# Designing a minibinder against a NUDIX domain protein

How can a small helical protein grip a surface made largely of loops? Exposed hydrophobic side chains need covering, but the backbone groups and charges among them give up water when buried and need new partners. That was the problem posed by this site on a NUDIX domain-containing protein from Marinilabiliaceae.

Target sequence: MDGSFNIRVYGLCVREGYILLSDEVFQGIEMTKFPGGGLEYGEGTVACLHREFEEERIGKVRSLTHYYTTDFFQAALFFEKTQLLSIYYLVDVEPRADFPVCNRAQFSLGSGGQQLRWVRLQELRAEDLTFPIDRKVVELLQSDAALLS

Starting binder, 82 residues: SKNAEILEILNKFQAAYEAGDKAKAREYLKQFLPFSEEDLLHVMGVYALAQGSRELTEKDKASIRKEYQAFRKQYGVSDSDQ

Computed backbone of the complex, before any changes:
């Protein structure tokens, strides 16, 4: 088998019509993503999300429900024979801190930094997320009347 | 910013590539030509690792360069298209 898989697990933390975003600077490049990260060998996707939320100091995951898994070929472009699989859970979290409500991306911590913020889901646009798969998830969320209300 | 411009072109190229739209894929590959190779490889590397957690090695950069040139060949994009 010549190819490899990069499996990503993300939390959609929706509370009172707000959703949690992560503004990150990685190697000098600013990006806005949902909180989460890469699945490691030896853990399941639920354990992965618990671990990522603790590592990122977001909070304790109290419960989660599967929301979306990419169902098409998602290439990691410009990386030899690597395929992405992205898995999203709706998450009920006990936040470690009061993250600000802010519609503007925050990159003031510089490279290696992560800044979490709440945005009103009804006002979130796909282009507010950096990567195409996250933009698709925004579109799914915007069509989900139960989450908007 | 220059990095943000490259990222948006990468997003458009990815969408065209996934859709099998060869004309648009070629169009977006041509839009990389004004940027320096150093800037392109850096942003492409971060984009390829997307949600990754490790630094790019020189081996990674060489591989990314190879893949970028392969895409240019596949879609018929050369320096003369600048």
């Amino acid at each position: 088998m010549d190819g490899s898989f990069n499996i990503r697990v993300y939390g959609l933390c929706v509370r009172e019509g707000y959703i949690l975003l992560s503004d990150e600077v990685f190697q000098g490049i600013e990006m806005t993503k949902f909180p989460g990260g890469g699945l490691e060998y030896g853990e399941g996707t639920v354990a992965c999300l618990h671990r990522e939320f603790e590592e990122e100091r977001i909070g304790k995951v109290r419960s989660l429900t599967h929301y979306y898994t990419t169902d098409f070929f998602q290439a990691a472009l410009f990386f030899e024979k690597t395929q992405l699989l992205s898995i999203y859970y709706l998450v009920d979290v006990e936040p470690r801190a009061d993250f600000p409500v802010c519609n503007r991306a925050q990159f003031s911590l510089g490279s290696g930094g992560q800044q979490l913020r709440w945005v009103r889901l009804q006002e979130l646009r796909a282009e507010d997320l950096t990567f195409p798969i996250d933009r698709k998830v925004v579109e799914l969320l915007q069509s989900d009347a139960a989450l908007l209300s | 910013s220059k990095n943000a411009e490259i990222l948006e072109i990468l997003n458009k190229f990815q969408a065209a590539y996934e859709a099998g739209d060869k004309a648009k894929a070629r169009e977006y590959l041509k839009q990389f030509l004004p940027f320096s190779e150093e800037d392109l490889l850096h942003v492409m590397g971060v984009y390829a690792l997307a949600q990754g957690s490790r630094e790019l090695t020189e081996k990674d950069k060489a591989s990314i360069r190879k893949e970028y040139q392969a895409f240019r060949k596949q879609y018929g994009v050369s320096d003369s298209d600048q």

The binder's first, third and fourth helices gathered around the target loop carrying Leu77, Phe78 and Phe79, with further contacts near target Ile29 and Phe131. Each round made changes to the best design so far, the incumbent, and was compared with it. All structures and binding outcomes here came from prediction, and none was measured.

## Round 1: E8Q/S53W

Here is what E8Q/S53W did to the binder: it left predicted affinity about the same. Glu8, in the first helix, had formed a salt bridge with target Arg135, whereas neutral Gln8 found no steady partner. Loop residue Ser53 had grazed target Phe26, and the much larger tryptophan merely brushed Asn6, Arg8 and Phe26. The starting design stayed.

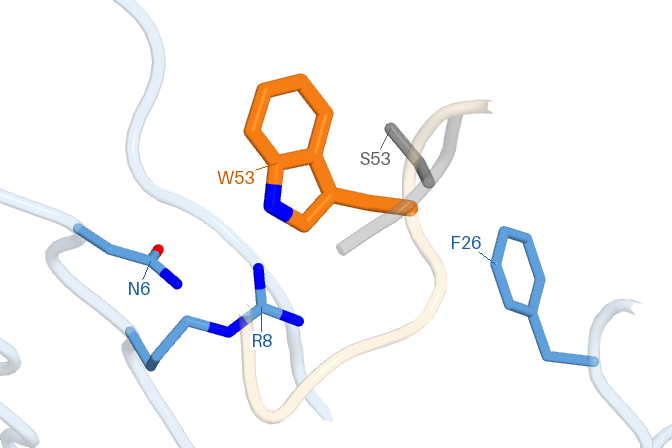
S53W near target Asn6, Arg8 and Phe26, with the old side chain gray, the new one orange and target residues blue. Only one of the repeated predictions is pictured each time, with dashes for its possible hydrogen bonds; some don't hold up in repeat predictions, and the text doesn't count them.

## Round 2: A48S/A50G/S63E/I64V

The A48S/A50G/S63E/I64V variant's predicted engagement with the target intensified. In the third helix, Ala48 had rested on target Phe79; Ser48 also reached Ala76 and Phe78 and hydrogen-bonded to the Phe78 backbone. Gly50, like the alanine before it, barely met the target.

In the fourth helix, two marginal positions became real contacts. Glu63 lay against target Phe79 and bonded to the Glu80 backbone, despite the nearby like charge, while Val64 packed against Phe78 and Phe79. A closer fit around this loop plausibly helped, although no single change could be credited. All four were carried forward.

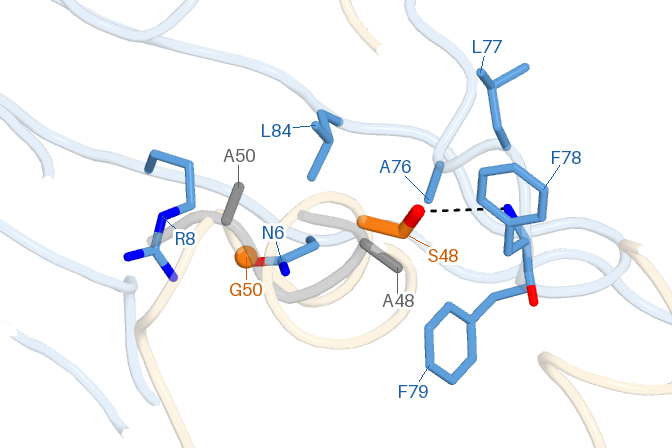
A48S and A50G with target Asn6, Arg8 and Ala76 through Phe79.

## Round 3: M44I/S48A/D60E/F71L

Consider M44I/S48A/D60E/F71L, which greatly worsened predicted binding. In the incumbent, all four positions touched the same target loop: Met44 at Phe78, Ser48 at Ala76, Phe78 and Phe79, Asp60 at Phe79, and Phe71 at Leu77 and Phe78. The variant could not be placed on the target with confidence, so its contacts were unknown. Disturbing several supports at once may have been too much, and the changes were dropped.

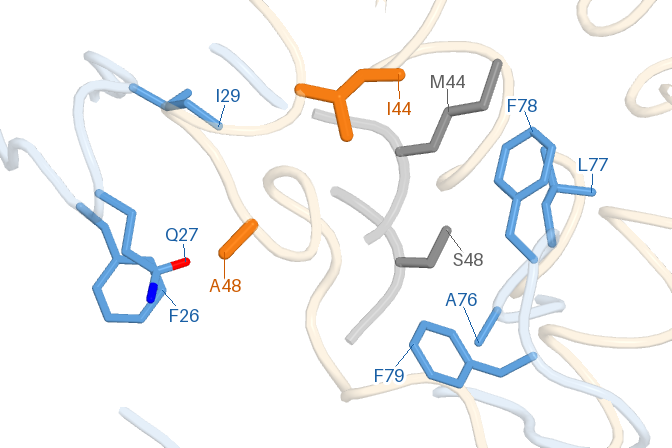
S48A and M44I laid onto the incumbent's pose, with target Phe26, Ile29 and Ala76 through Phe79.

## Round 4: E8N

Computationally, the binder carrying E8N bound comparably to the incumbent, which was retained. Like glutamine earlier, asparagine gave up the salt bridge to target Arg135 and made no lasting contact. The pair therefore seemed dispensable, perhaps because water competes well for exposed charges.

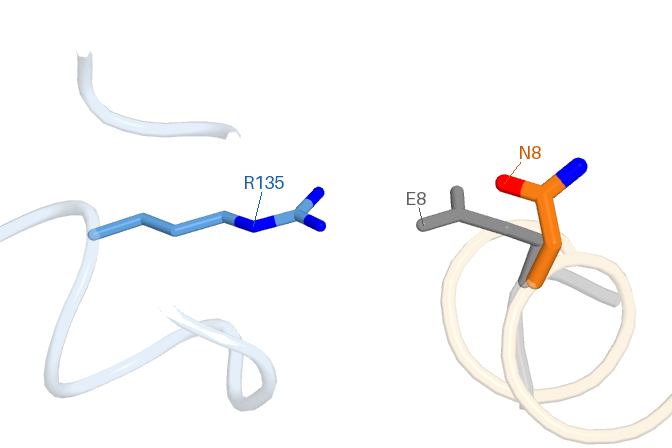
E8N beside target Arg135.

## Round 5: S48R/G50P

The verdict on S48R/G50P was a probably worse binder, and it was set aside. Arg48 kept the hydrogen bond to the target's Phe78 backbone but lost Ala76, while Pro50 remained peripheral. The binder's first helix gained contacts, but its Leu49 and Asp60 came away from target Phe79. A bulky arginine or a stiffened loop could have shifted the fit.

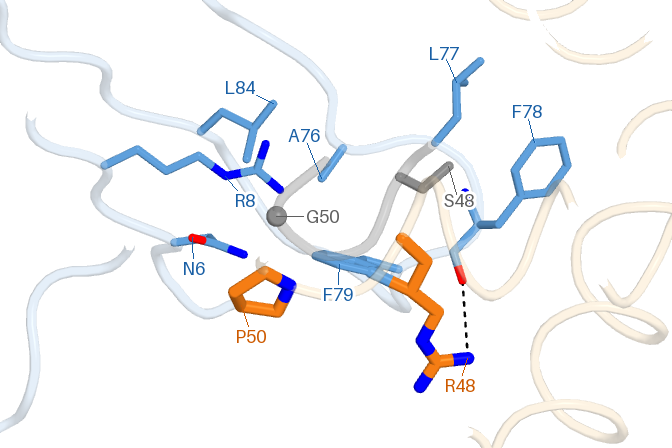
S48R and G50P with target Asn6, Arg8 and Ala76 through Phe79.

## Round 6: D60E/E67P

What D60E/E67P did was lower predicted affinity. Glu60 covered target Phe79 as aspartate had. Glu67 had spanned Phe78, Phe79 and Glu80, but proline reached only Phe78, and binder Glu63 lost its bond to the Glu80 backbone. Proline lacks the amide hydrogen a helix needs and may have distorted the fourth helix. Neither change was kept.

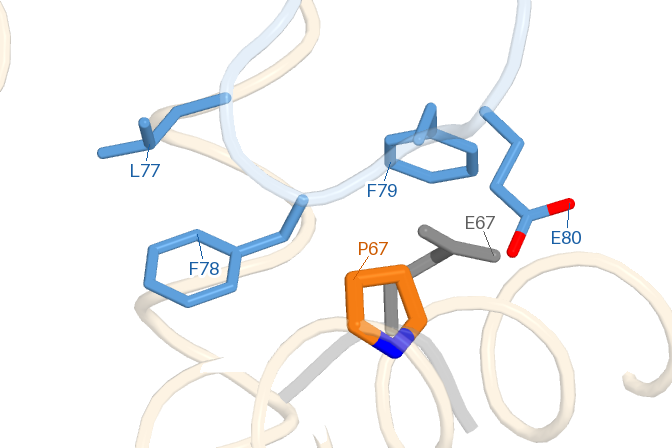
E67P against target Leu77 through Glu80.

## Round 7: S48A/L49Y/Q51P/E63K

The S48A/L49Y/Q51P/E63K variant's modelled hold on the target faded, leaving the incumbent in place. Tyr49 stayed on target Phe79 and added a main-chain bond to Arg8. Pro51 traded glutamine's main-chain bond to Lys33 for packing on Met31, Lys33 and Phe131. Ala48 and Lys63 lost the bonds to the Phe78 and Glu80 backbones, and binder Lys66 lost its salt bridge with Glu80. The polar losses apparently outweighed the added packing.

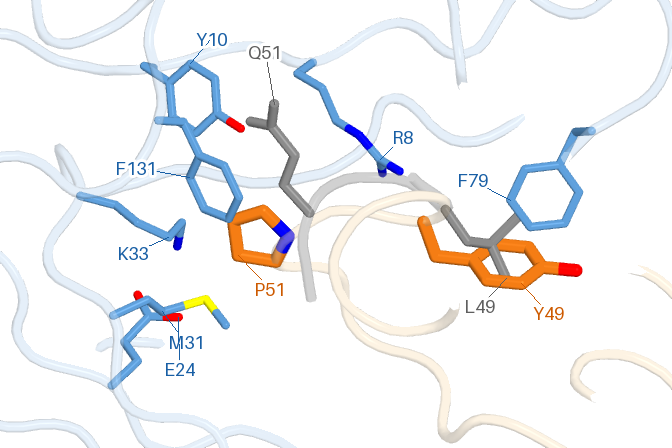
Q51P and L49Y with target Arg8, Met31, Lys33, Phe79 and Phe131.

## Round 8: E18N/D60I

Take E18N/D60I, which sharply worsened predicted binding and was discarded. Position 18, in the first helix, only skimmed the target near Phe73 and Gln74 with either residue, and Ile60 touched Phe79 as Asp60 had. Elsewhere, binder Ser48 left Ala76 and switched its hydrogen bond from the Phe78 backbone to that of Leu77, while Val43 left Ile29. These shifts suggested a disturbed fit but did not clearly explain so large a drop.

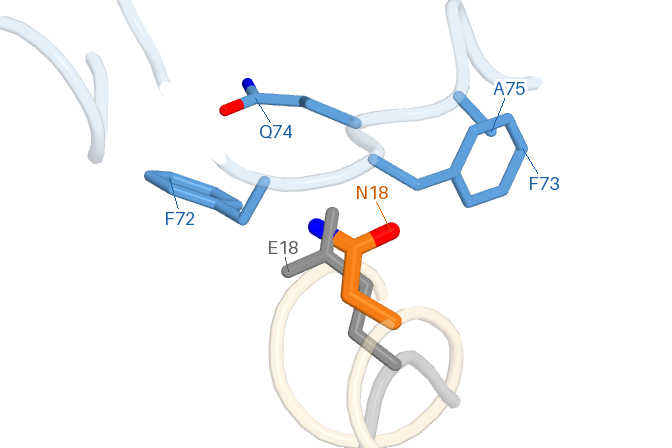
E18N near target Phe72 through Ala75.

## Round 9: E67Q/F71H

In the computation, the binder carrying E67Q/F71H bound favorably compared with the incumbent. Gln67 preserved glutamate's packing on target Phe78, Phe79 and Glu80 without placing a negative charge next to Glu80. Phe71 had packed on Leu77 and Phe78; His71 kept a ring against Phe78 and hydrogen-bonded to the Leu77 backbone. Binder Phe13 also regained a contact with Phe78 lost in round 2. Reduced repulsion, the new bond or both could explain the gain, and the pair joined the incumbent.

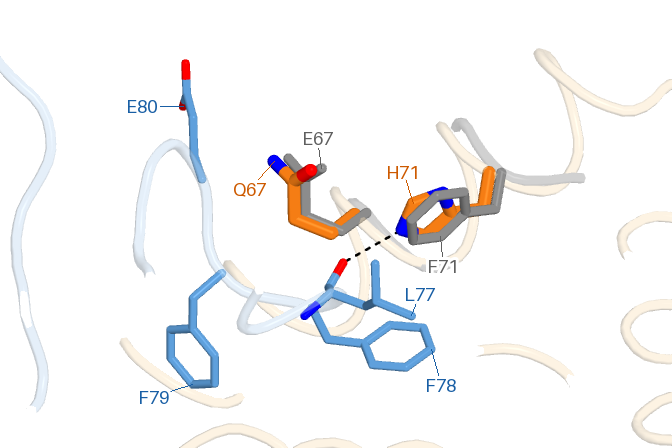
E67Q and F71H against target Leu77 through Glu80.

## Round 10: L7F/F13Q/E63S/Y68W

L7F/F13Q/E63S/Y68W was assessed as probably a far worse binder and went no further. In the first helix, Phe7 extended leucine's contact with target Ile29 to Thr130 and Phe131, but Gln13 kept only Leu77 of phenylalanine's partners, losing Phe78. Ser63 surrendered both the Phe79 packing and the Glu80 backbone bond. Trp68 met Phe78 as tyrosine had. Gains elsewhere seemingly could not offset a looser grip on the aromatic loop.

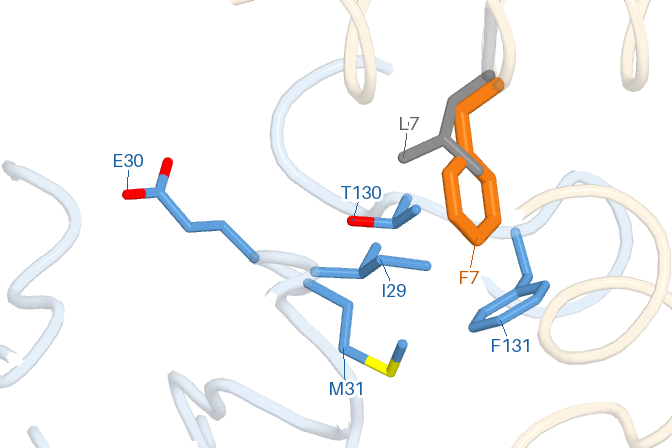
L7F with target Ile29, Met31, Thr130 and Phe131.

## Round 11: L49M/L56R

Here L49M/L56R lowered predicted affinity, and the incumbent stood. Met49 still packed on target Phe79 but lacked the main-chain bond that Leu49 by then made to Asn6. In the binder's loop, Arg56 hydrogen-bonded to target Gln27, which leucine had only grazed. The exchange was apparently a poor one, though the contacts did not reveal which change was responsible.

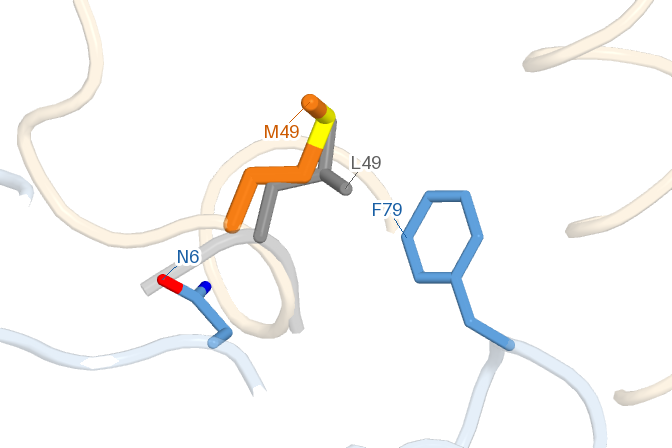
L49M with target Asn6 and Phe79.

## Round 12: F13W/V46L/E55L/V64A

The F13W/V46L/E55L/V64A variant's predicted engagement fell away steeply, and it was rejected. Three replacements kept their predecessors' target partners: Trp13 on Leu77 and Phe78, Leu46 on Phe26 and Ile29, and Leu55 on Gln27. Ala64, however, scarcely reached Phe78 and Phe79, which valine had covered. Binder Ser48 also lost its backbone partner, and Gln67 left Glu80. A gap beside the target's rings was one plausible cause, and crowding by the enlarged residues another.

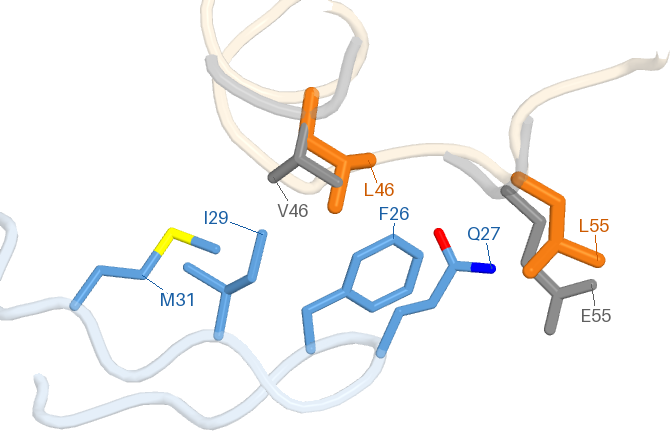
V46L and E55L with target Phe26, Gln27, Ile29 and Met31.

## Round 13: S48A/Q51F/E55P/E63S

Consider S48A/Q51F/E55P/E63S, which worsened modelled binding and was not kept. Phe51 retained the main-chain bond to target Lys33 and widened its packing from Phe131 to Lys33 and Ile133. Pro55 largely withdrew from Gln27. Ala48 could not bond to the Phe78 backbone, and Ser63, though still bonded to the Glu80 backbone, left Phe79. Binder Val64 also left Phe78. Again, extra packing elsewhere seemed not to repay losses on this loop.

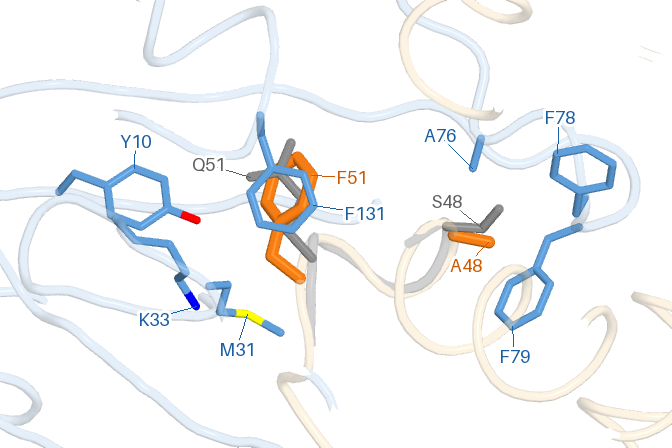
Q51F and S48A with target Lys33, Ala76, Phe78, Phe79 and Phe131.

## Round 14: G45I

Computationally, the binder carrying G45I bound less well than the incumbent, so glycine stayed. Gly45, in the third helix, had lightly touched target Phe79, yet isoleucine made no stable target contact. Nearby Ser48 lost both Ala76 and its bond to the Phe78 backbone, while Val46 and Leu56 gained contacts with target Met31 and Phe26. The branched side chain probably nudged the helix out of position.

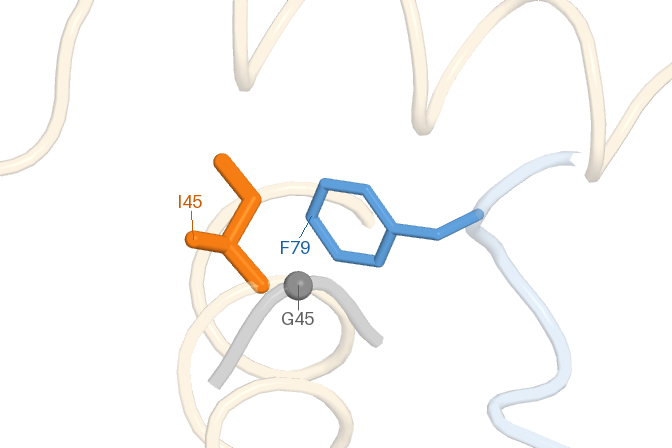
G45I beside target Phe79.

## Round 15: Y17F

The verdict on Y17F was a probably neutral change. In the first helix, either ring packed on target Leu77, suggesting that the hydroxyl contributed little. The incumbent kept its tyrosine.

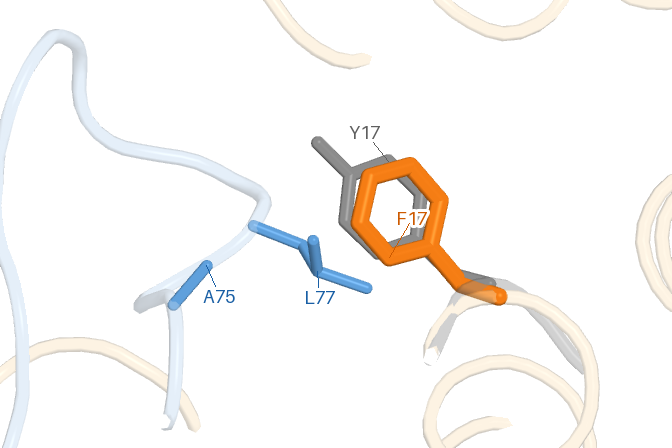
Y17F with target Ala75 and Leu77.

## Round 16: E63T/H71V

What E63T/H71V did was cut predicted affinity sharply, and it was dropped. Thr63 and Val71 still touched target Phe79 and Phe78, respectively, but the hydrogen bonds to the Glu80 and Leu77 backbones disappeared. Binder Ser48 switched its bond from Phe78 to Leu77, and Val64 left Phe78. The shorter, branched side chains seemed unable to hold the loop in the same arrangement.

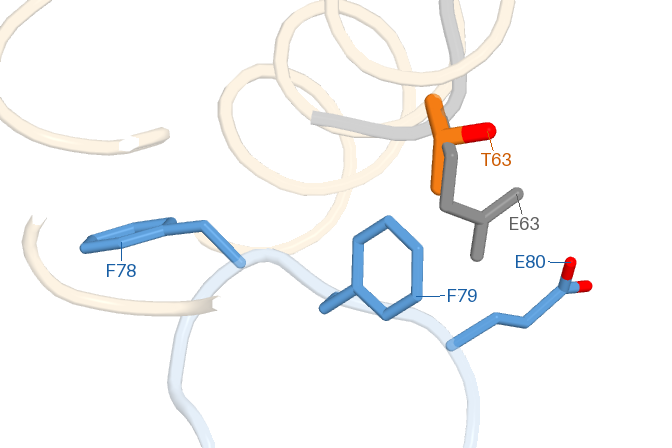
E63T with target Phe78, Phe79 and Glu80.

## Round 17: R54L

The R54L variant's predicted engagement weakened, so arginine was retained. This loop position was marginal either way, with arginine brushing target Phe26 and leucine brushing Gln27. Binder His71 even gained packing on Leu77, so the contacts did not explain the decline.

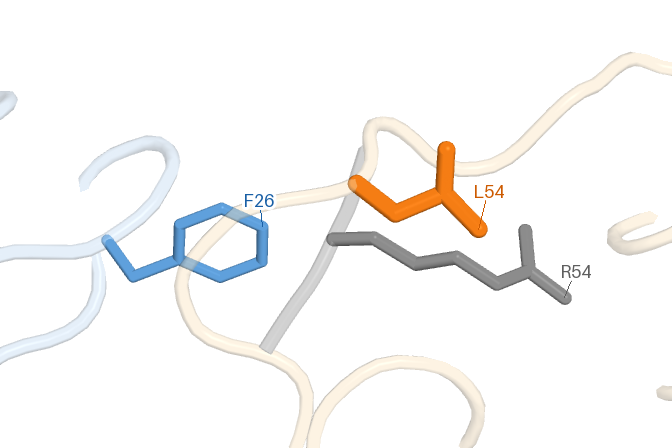
R54L near target Phe26.

## Round 18: Q51G

Take Q51G, which improved predicted binding. Removing the side chain sacrificed packing on target Phe131, but the main-chain bond to Lys33 survived, and neighboring Gly50 formed one to Lys33 as well. Glycine permits backbone angles that other residues disfavor, so the binder's loop probably settled more comfortably against the lysine. This reading also fitted the proline and phenylalanine variants, which had added packing here without improving the design. Q51G was carried forward.

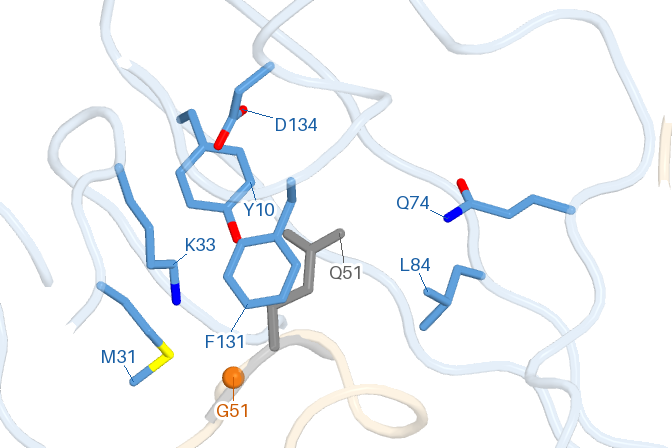
Q51G with target Tyr10, Met31, Lys33 and Phe131.

## Round 19: Q14Y/L49G/E55R/L56I

In the computation, the binder carrying Q14Y/L49G/E55R/L56I compared unfavorably with the incumbent and was set aside. Tyr14 kept target Leu77 and reached Pro132 but lost glutamine's bond to the Ala75 backbone. Gly49 kept the main-chain bond to Asn6 while giving up Phe79. Arg55 and Ile56, at previously marginal positions, packed on Gln27, with Ile56 adding a main-chain bond, and binder Leu7 left Ile29. Attention to Gln27 again appeared not to compensate for the losses.

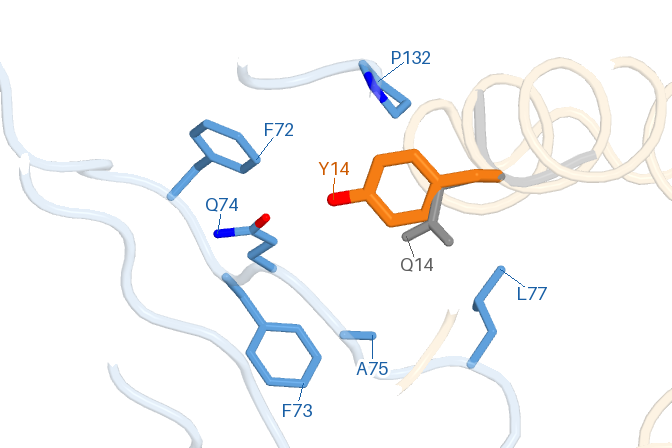
Q14Y with target Gln74, Ala75, Leu77 and Pro132.

## The final design

The best design was the one from round 18, carrying A48S/A50G/Q51G/S63E/I64V/E67Q/F71H. It was predicted to bind far better than the start, with a confidently modelled interface.

Final sequence: SKNAEILEILNKFQAAYEAGDKAKAREYLKQFLPFSEEDLLHVMGVYSLGGGSRELTEKDKAEVRKQYQAHRKQYGVSDSDQ

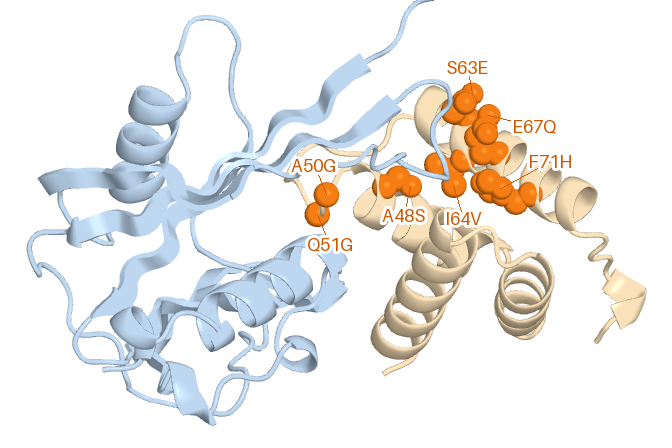
The final complex, with the target pale blue, the binder pale orange and side chains that differ from the start as orange spheres.

## What this target wants from a binder

Above all, the predictions favored enclosing the target loop from Ala75 to Glu80. Its Leu77, Phe78 and Phe79 were covered by the binder's hydrophobic Leu10, Phe13, Met44, Leu49, Val64 and Tyr68, with either tyrosine or phenylalanine at 17. Its backbone was met by polar side chains: Gln14, a small Ser48, a long Glu63 and the ring of His71. Beside target Glu80, the favored design had neutral Gln67 and positive Lys66. Most of these preferences came from grouped changes, so individual contributions remained uncertain.

Single changes gave firmer evidence. The models preferred glycine at 45, apparently for room, and at 51, where the binder's backbone met target Lys33. They also preferred arginine to leucine at 54, for unclear reasons, and were indifferent to the salt bridge at 8. Binder Leu7, His42, Val43 and Val46 supplied a second patch around target Ile29.

The predictions argued against bulk at 45 or 48, proline in the fourth helix, shrinking Val64, and aliphatic replacements at 71. More generally, they disfavored gaining contacts elsewhere at the expense of packing and hydrogen bonds on the aromatic loop.